The starting design is a 92-residue helical minibinder that rests its first and fourth helices against a largely helical face of its target, an aspartyl/glutamyl-tRNA amidotransferase subunit B-related protein from Akkermansiaceae, or possibly one domain of it. Every structure and outcome here is a computed prediction, with no experimental affinity data behind it.

Target sequence: MNAISDTLVEEMKTAMRAKDTVALNALRALKTALTNASIAKGNLHAELDENETVAVVRKQIKQRVDAAEQYRAANREDLSSKEEAEIKVLSAFLPAEMSEEEVKAVLEQVVAETGASGKKDMGRVMKAMQERTDGRAPGKLLAQLVGARLA

Starting binder sequence: SDDDDDDEAFEEVVELLSELFEDAEDPDEIVDRMYRILRILRRHGRITRREARKAKRAVEKAEEAAKKGDLIEMYRYKLDFIDVVFQALMRR

Predicted starting complex, target first:
């Protein structure tokens, strides 16, 4: 059982006691998305690792960011603020992001350990970086830094 | 008082829902919890007749799915039940 599962239950109880409909809606949506990911992985009780769980959380956030932008463009701040409130609730389930400096430090370790020297090693280094950063580094940043390093 | 009884019922439903939300492994326990929640809500007048009928249909279908061993279908009806209960709880 991972920390996200325990946190989700406690946040749901808090939301119910506070009559916080916005928080409860976000937490329900997250639980449903996590269970659907387990079903897609093989069965209702399939365990998700932390990277899989974070990916679900990020997708839930992205959907709401997109919706908030649409509502804001339509001058519906009432609706966009509800989406933003849900994003805040969901963001509590994300791990702290690594700084660019932290990512660069891990990259140097990976390069040293793999003996990577050029663009042909890109896939191998990217895979190792994804494993080492454990979902705490944006993929765009990883690709940028690995590409620059192996140029 | 009536407020104290409502608070006790509300808290009992919160705890039962949190247990239901955690995806217990035993289908019979899942179905039993759904029936218990519905009984509490009806006893304390916290659910409209229309909501109670929707919730009852959902738990009966979840029970039927559980008997067939169709755990995914049971889970989907459990979600339908939870929707109705949340609407009833959050109305106040």
């Amino acid at each position: 059982m991972n920390a996200i599962s325990d946190t989700l239950v406690e946040e749901m109880k808090t939301a119910m006691r506070a009559k916080d409909t916005v928080a409860l809606n976000a937490l329900r949506a997250l639980k449903t998305a996590l269970t659907n990911a387990s079903i897609a992985k093989g069965n209702l009780h399939a365990e998700l690792d932390e990277n899989e769980t974070v990916a679900v959380v990020r997708k839930q956030i992205k959907q709401r960011v997109d919706a908030a932008e649409q509502y804001r463009a339509a001058n519906r701040e009432d609706l966009s603020s509800k989406e933003e409130a849900e994003i805040k609730v969901l963001s509590a389930f994300l791990p702290a992001e690594m700084s660019e400096e932290e990512v660069k430090a891990v990259l140097e370790q990976v390069v040293a350990e793999t003996g990577a020297s050029g663009k042909k090693d890109m896939g191998r280094v990217m895979k190792a970086m994804q494993e080492r950063t454990d979902g705490r580094a944006p993929g765009k940043l990883l690709a940028q830094l690995v590409g620059a390093r192996l140029a | 008082s009536d407020d104290d009884d409502d608070d006790e019922a509300f808290e009992e439903v919160v705890e039962l829902l949190s247990e239901l939300f955690e995806d217990a492994e035993d289908p019979d326990e899942i179905v039993d919890r759904m029936y218990r929640i519905l009984r509490i809500l009806r006893r304390h007048g916290r659910i409209t007749r229309r909501e109670a009928r929707k919730a009852k249909r959902a738990v009966e279908k979840a029970e039927e799915a559980a008997k067939k061993g169709d755990l995914i279908e049971m889970y989907r009806y459990k979600l339908d039940f939870i929707d109705v209960v949340f609407q009833a709880l959050m109305r106040r």

On the binder's first helix, Phe10, Val14 and Leu17 gather around target Met16, while Glu11 and Glu15 form salt bridges with target Arg17, and Glu15 with Lys13 too. Binder Phe21 lies against target Met12, Arg28 and Lys31. On the fourth helix, Ile72 and Tyr75 meet the target around Thr35, Ile39 and Leu44, Asp83 pairs with target Arg28, and Phe86 covers target Met16, Leu24 and Arg28.

All replacements are in the binder. Each mutant is built from and compared with the working design, the best one so far.

## Mutant 1

Would Glu11Ile, Glu15Ala and Arg92Lys together count as affinity maturation?

Prediction: No, they erode affinity severely.

No reliable pose emerges. In the working design, both glutamates pair with target Arg17 and Glu15 also with Lys13, while binder Arg92 only grazes target Lys19. Stripping both charges from beside a basic patch is a plausible cause, though the replacements are not tested separately.

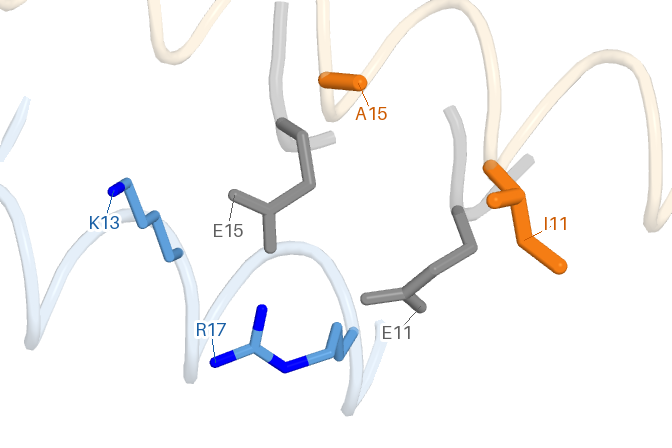
Glu15Ala and Glu11Ile are shown by target Lys13 and Arg17, with old side chains in gray, new ones in orange and target residues in blue. These views use one predicted model apiece and draw its polar contacts as dashes; the description keeps to bonds found in a majority of the models.

## Mutant 2

Is the mutant with Ser18Tyr, Asp83Tyr and Phe86Tyr better, worse or a tie?

Prediction: Far worse.

The complex cannot be modelled with confidence. Ser18 ordinarily sits against target Lys13, and Asp83 and Phe86 both meet target Arg28. The tyrosines add bulk and remove a negative charge, so crowding and lost charge pairing are both possible explanations.

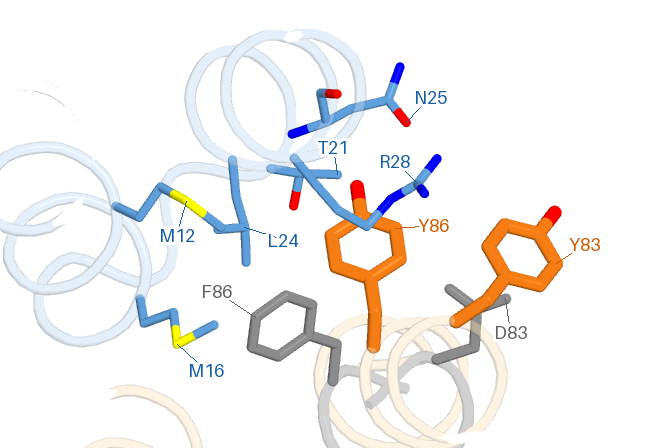
Phe86Tyr and Asp83Tyr appear with target residues including Met16, Leu24 and Arg28.

## Mutant 3

How do Leu17Asp, Glu22Pro and Phe86Leu rate: helpful, harmful or neutral?

Prediction: Very harmful.

Again there is no dependable pose. Leu17 and Phe86 normally touch target Met16, and Glu22, in a loop, touches target Val9. Aspartate at 17 would put a charge against a greasy methionine, and proline restricts the backbone, but the blame cannot be assigned.

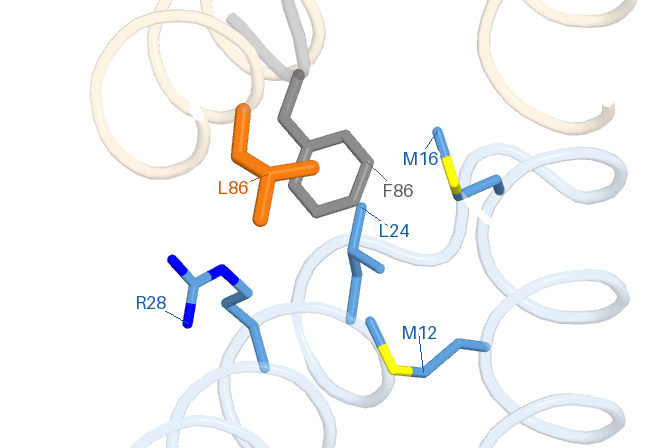
Phe86Leu is drawn with target Met12, Met16, Leu24 and Arg28.

## Mutant 4

Is binding diminished by Phe10Ile, Glu15Leu and Phe21Tyr?

Prediction: No, it is about the same.

Ile10 gives up the phenylalanine's contacts with target Met16, Arg17 and Lys19, and Leu15 only brushes the residues that glutamate paired with. Tyr21 keeps target Met12 and Lys31 but leaves Arg28, while binder Tyr75 gains target Ile39. The contacts do not explain why so much loss is tolerated.

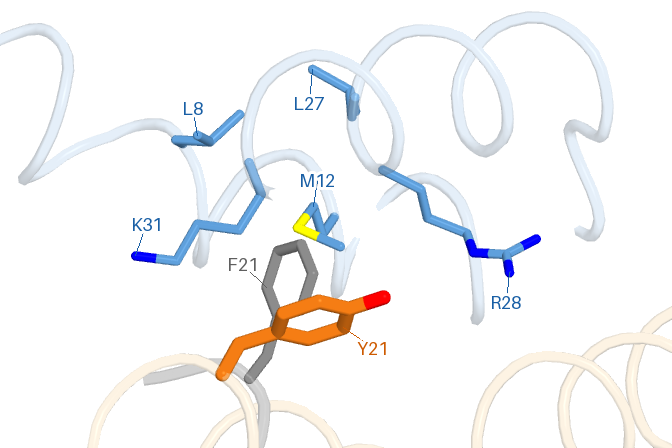
Phe21Tyr is shown near target Met12, Arg28 and Lys31.

## Mutant 5

Do Glu11Tyr, Ser18Phe and Phe21Tyr mature affinity?

Prediction: No, they erode it.

Tyr11 rests on target Arg17 without the salt bridge, and Tyr21 again lets go of target Arg28. Phe18 reaches beyond Lys13 to target Val9, Met12 and Met16, but binder Phe10, Val14 and Leu17 lose contact with target Arg17, Lys13 and Met16 respectively. The large ring may be displacing its neighbours.

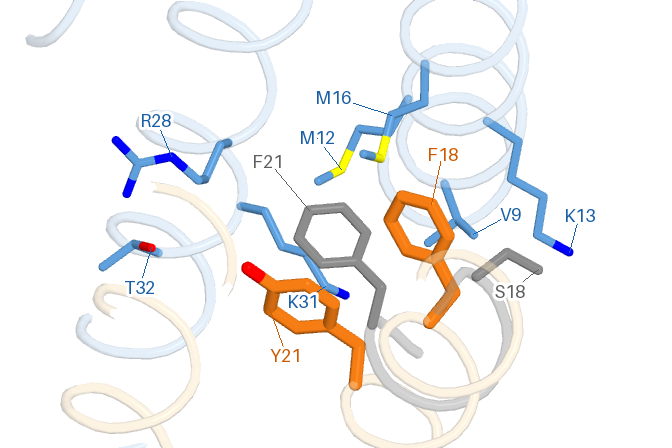
Phe21Tyr and Ser18Phe appear with target residues including Val9, Met12, Lys13, Met16 and Lys31.

## Mutant 6

Which tag fits Phe21Glu: better, worse or tie?

Prediction: Better.

Phenylalanine merely leans on target Met12, Arg28 and Lys31. Glutamate keeps the Met12 contact, forms a salt bridge with Arg28 and makes a backbone hydrogen bond with Lys31; binder Met90 also picks up target Thr21. The likely advantage is that glutamate's carbon stem can still pack while its tip answers a positive charge. This mutant becomes the working design.

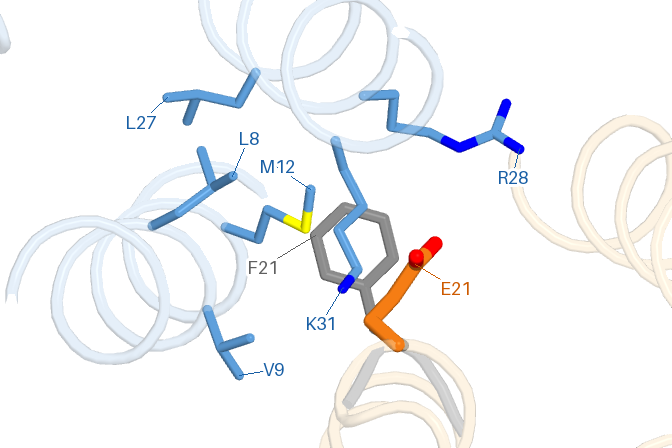
Phe21Glu is drawn with target residues including Met12, Arg28 and Lys31.

## Mutant 7

Do Ile72Val, Tyr75Ser and Ile82Asp help, hurt or make no difference?

Prediction: They hurt badly.

In the working design, Ile72 packs against target Ile39, Tyr75 against Thr35 and Leu44, and Ile82 against Arg28. The smaller replacements hardly reach the target, and even Asp82 forms no salt bridge with Arg28. Binder Leu17, Glu21 and Asp23 also lose their contacts with target Met16, Met12 and Lys31 respectively, suggesting that the fourth helix's packing steadies the wider interface.

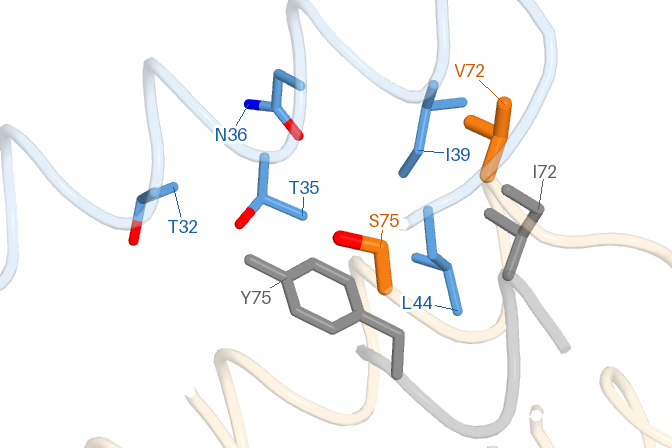
Tyr75Ser and Ile72Val are shown by target Thr32, Thr35, Asn36, Ile39 and Leu44.

## Mutant 8

Does the combination of Ser18Phe, Glu21Arg and Ile82Val diminish binding?

Prediction: Yes, greatly.

Arg21 touches only target Lys31, giving up Met12 and the Arg28 salt bridge, and Val82 also loses Arg28. Phe18 again spreads over target Met16, and binder Leu17 again loses that contact, although Phe10 and Leu89 gain it. Placing a positive charge beside target Arg28 and Lys31 is a likely liability, though it is not isolated here.

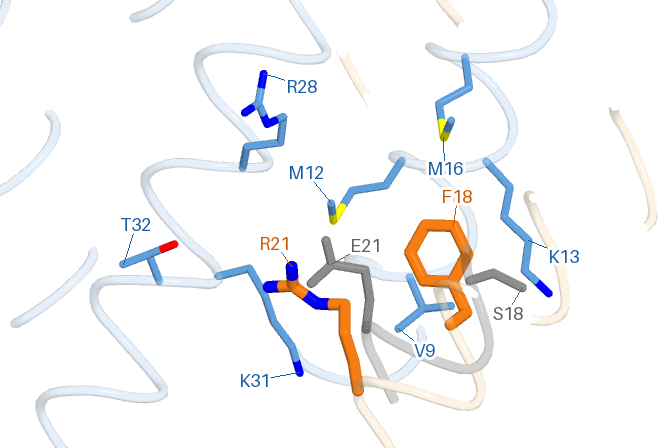
Ser18Phe and Glu21Arg appear with target residues including Met12, Met16, Arg28 and Lys31.

## Mutant 9

Would Glu15Asp be an affinity-maturing change?

Prediction: No, affinity stays flat.

The shorter acid keeps its salt bridge to target Arg17 but loses the one to Lys13, while binder Arg92 gains a backbone hydrogen bond with target Lys19. The Lys13 pairing seems dispensable. The working design keeps Glu15.

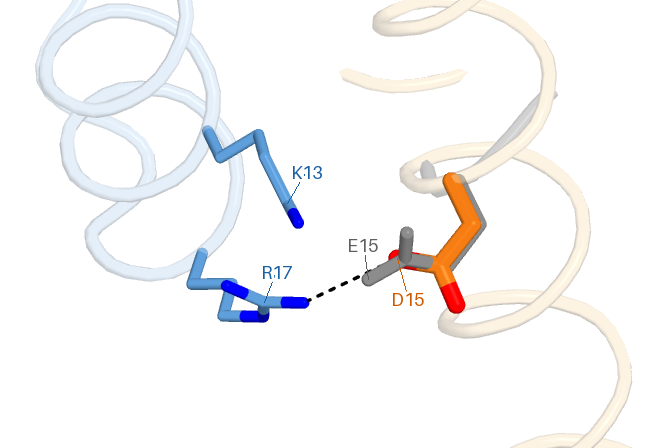
Glu15Asp is drawn beside target Lys13 and Arg17.

## Mutant 10

Better, worse or tie: where do Ala62Val, Leu71Glu and Phe86Asp land?

Prediction: Better.

Position 62 has no lasting target contact either way, and Glu71 grazes target Leu44, as leucine did, along with His45. Asp86 gives up the ring's contacts with target Met16 and Leu24 and forms a salt bridge with Arg28, while binder Asp83 loses its own. Binder Phe10 and Leu89 gain target Met16, Met90 trades target Thr21 for Asp20, and Glu21 loses its hydrogen bond with Lys31.

A well-placed acid by Arg28, with neighbours covering Met16, is an appealing explanation, but no mutant isolates it. All three replacements enter the working design.

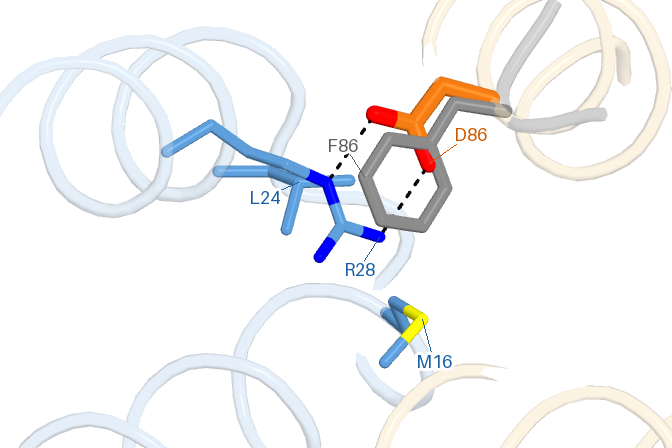
Phe86Asp is shown with target Met16, Leu24 and Arg28.

## Mutant 11

Is Asp4Glu helpful, harmful or neutral?

Prediction: Neutral.

Neither acid, near the start of the first helix, engages the target steadily. Binder Glu11 stops packing against target Arg17, at no evident cost. Asp4 stays.

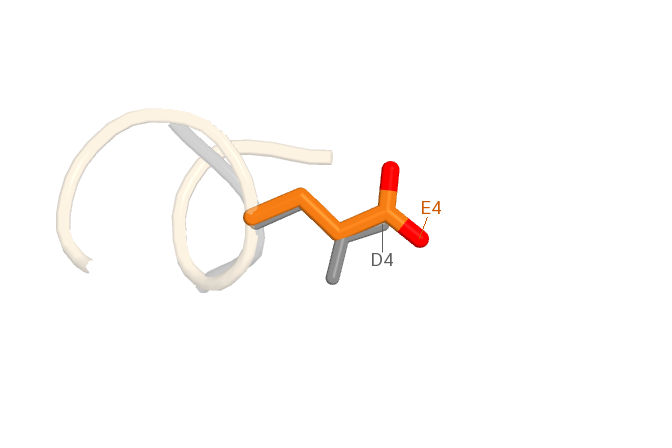
Asp4Glu is shown with no target residue near enough to draw.

## Mutant 12

Is binding diminished in the Ile82Val mutant?

Prediction: No, it is essentially undiminished.

Valine packs against target Arg28 as isoleucine does, so the extra carbon appears unnecessary here. That points toward the other replacements in mutant 8, although the background has since changed. Ile82 is retained.

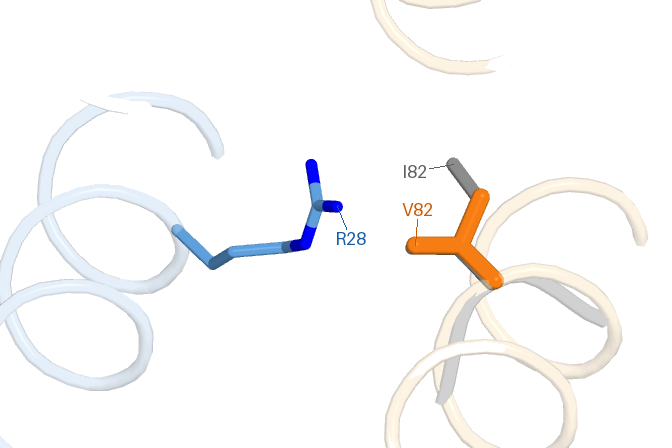
Ile82Val is drawn beside target Arg28.

## Mutant 13

Does Leu17Phe count as affinity maturation?

Prediction: No, it erodes affinity.

Both side chains touch target Met16. Binder Glu21 regains its backbone hydrogen bond with target Lys31, and Glu11 loses its packing on target Arg17. These small shifts do not explain the decline; perhaps the rigid ring fits less comfortably than leucine.

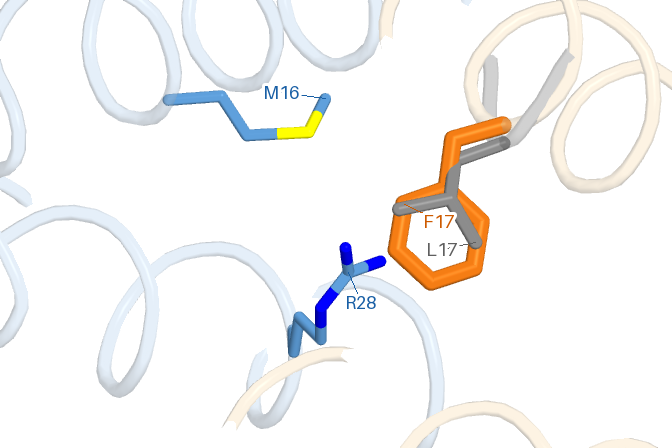
Leu17Phe appears with target Met16 and Arg28.

## Mutant 14

How should Phe10Tyr, Glu11Val and Glu15Pro be tagged: better, worse or tie?

Prediction: Much worse.

Tyr10 adds a hydrogen bond to the backbone of target Met16 but leaves Arg17. Val11 and Pro15 make no lasting contact, so their salt bridges to the Lys13 and Arg17 patch vanish, and proline may distort the helix. New bridges from binder Asp7 to target Lys19 and binder Glu22 to target Lys13 evidently fail to compensate. As in mutant 1, losing both glutamates accompanies a large predicted decline.

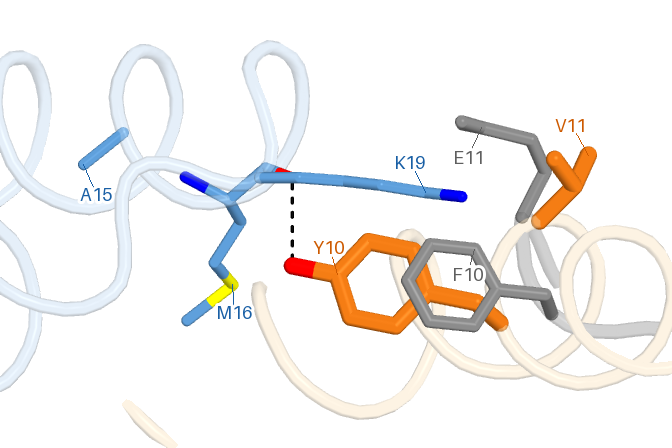
Phe10Tyr and Glu11Val are shown by target Ala15, Met16 and Lys19, with the old binder laid onto the new pose.

## Mutant 15

Taken together, do Asp86Ala, Met90Gln and Arg92Gln help, hurt or change nothing?

Prediction: They hurt.

Ala86 loses the salt bridge to target Arg28 and only skims Leu24, though binder Asp83 resumes its pairing with Arg28. Gln90 keeps target Lys19 and Leu24 but drops Met16 and Asp20, and Gln92 loses a faint touch on Lys19. Binder Phe10 and Leu89 also leave target Met16. Either the missing acid or the thinner cover over Met16 could be responsible.

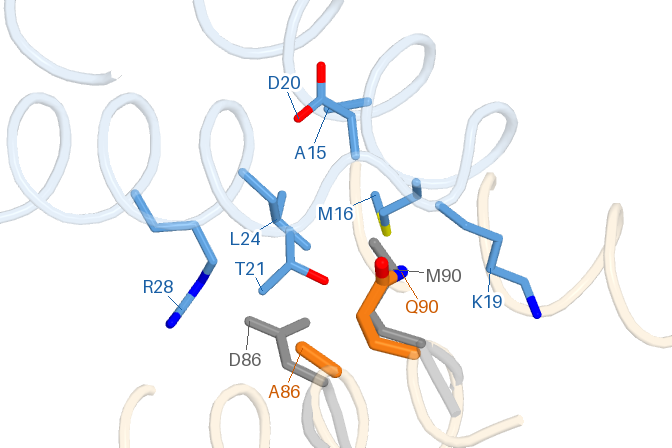
Met90Gln and Asp86Ala are drawn with target residues including Met16, Lys19, Asp20, Leu24 and Arg28.

## Mutant 16

Do Val14Trp, Glu15Tyr and Tyr75Leu diminish binding?

Prediction: Yes, sharply.

No trustworthy pose is found. Val14 normally fits against target Lys13 and Met16, where tryptophan may be too large. The Glu15 salt bridges become impossible, and leucine may not span target Thr35 and Leu44 as Tyr75 does. These possibilities cannot be separated.

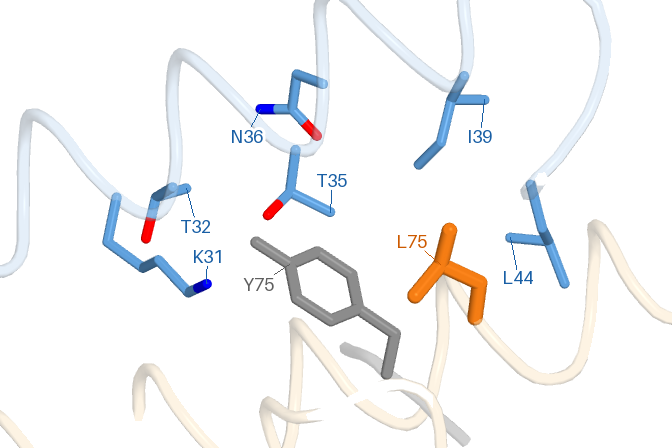
Tyr75Leu is shown with target residues including Thr35, Ile39 and Leu44.

## Mutant 17

Would Glu64Arg mature affinity?

Prediction: No, affinity is about level.

This third-helix position has no steady target contact with either side chain, which probably explains why a charge reversal goes unnoticed. Glu64 stays.

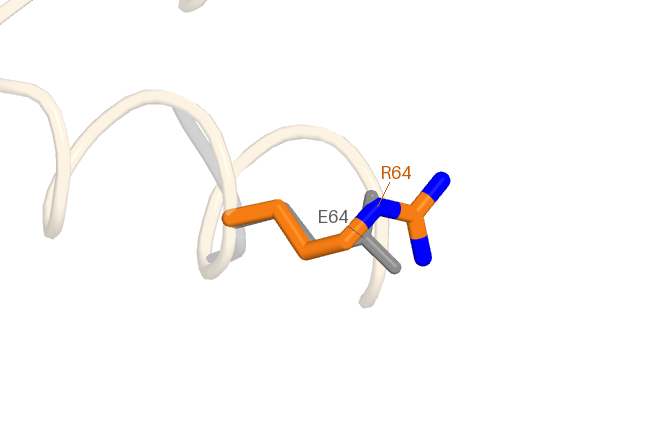
Glu64Arg is shown with no target residue close enough to appear.

## Mutant 18

Is Lys54Gln better, worse or a tie?

Prediction: A tie.

Neither lysine nor glutamine at this third-helix site holds on to the target, so removing the charge seems to matter little. Lys54 stays.

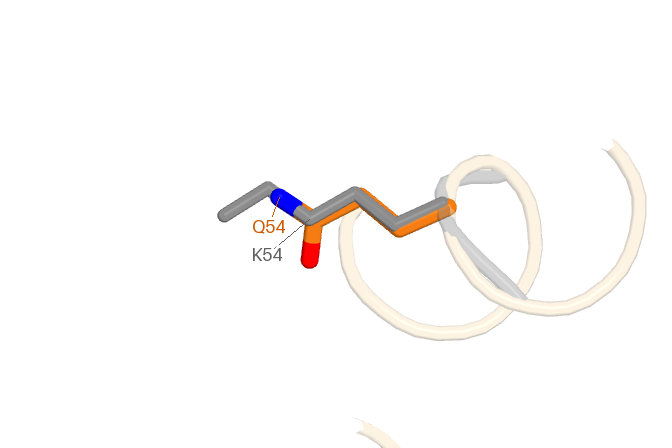
Lys54Gln is drawn with no target residue in range.

## What the predictions favor

The best design overall is mutant 10, carrying Phe21Glu, Ala62Val, Leu71Glu and Phe86Asp. It is predicted to bind far better than the start, with a confidently modelled interface.

Final binder sequence: SDDDDDDEAFEEVVELLSELEEDAEDPDEIVDRMYRILRILRRHGRITRREARKAKRAVEKVEEAAKKGDEIEMYRYKLDFIDVVDQALMRR

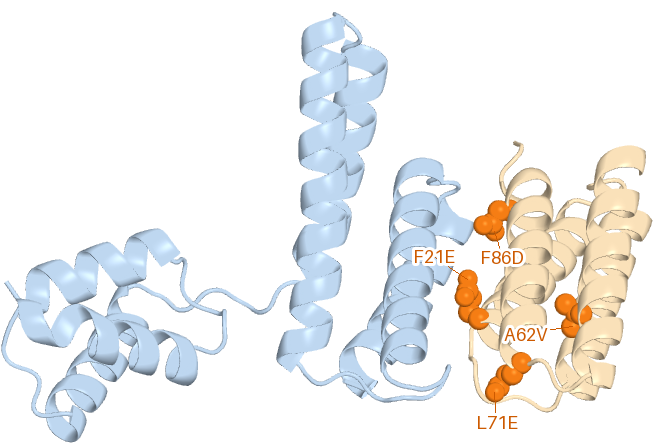
The whole final complex is shown with the target in pale blue, the binder in pale orange and side chains that differ from the start as orange spheres.

The predictions favor acids around target Arg28: glutamate at binder position 21, supported by a single replacement, and aspartate at 86, supported only in combination. Binder Glu11 and Glu15 face target Arg17 and Lys13, with some freedom at 15, and Asp23 pairs with target Lys31.

They also favor nonpolar cover over target Met16, supplied by binder Phe10, Val14, Leu17, Leu89 and Met90, with leucine preferred to phenylalanine at 17. Binder Ile72 and Tyr75 provide the bulk to reach target Ile39, Thr35 and Leu44, and either isoleucine or valine serves at 82.

The models discourage large rings at binder positions 14 and 18, a positive charge at 21, losing both acids at 11 and 15, and shrinking 72 and 75, although all these warnings come from combined replacements. In the computed picture, this target wants close-fitting nonpolar side chains on its hydrophobic patches and acids within reach of the basic residues that border them.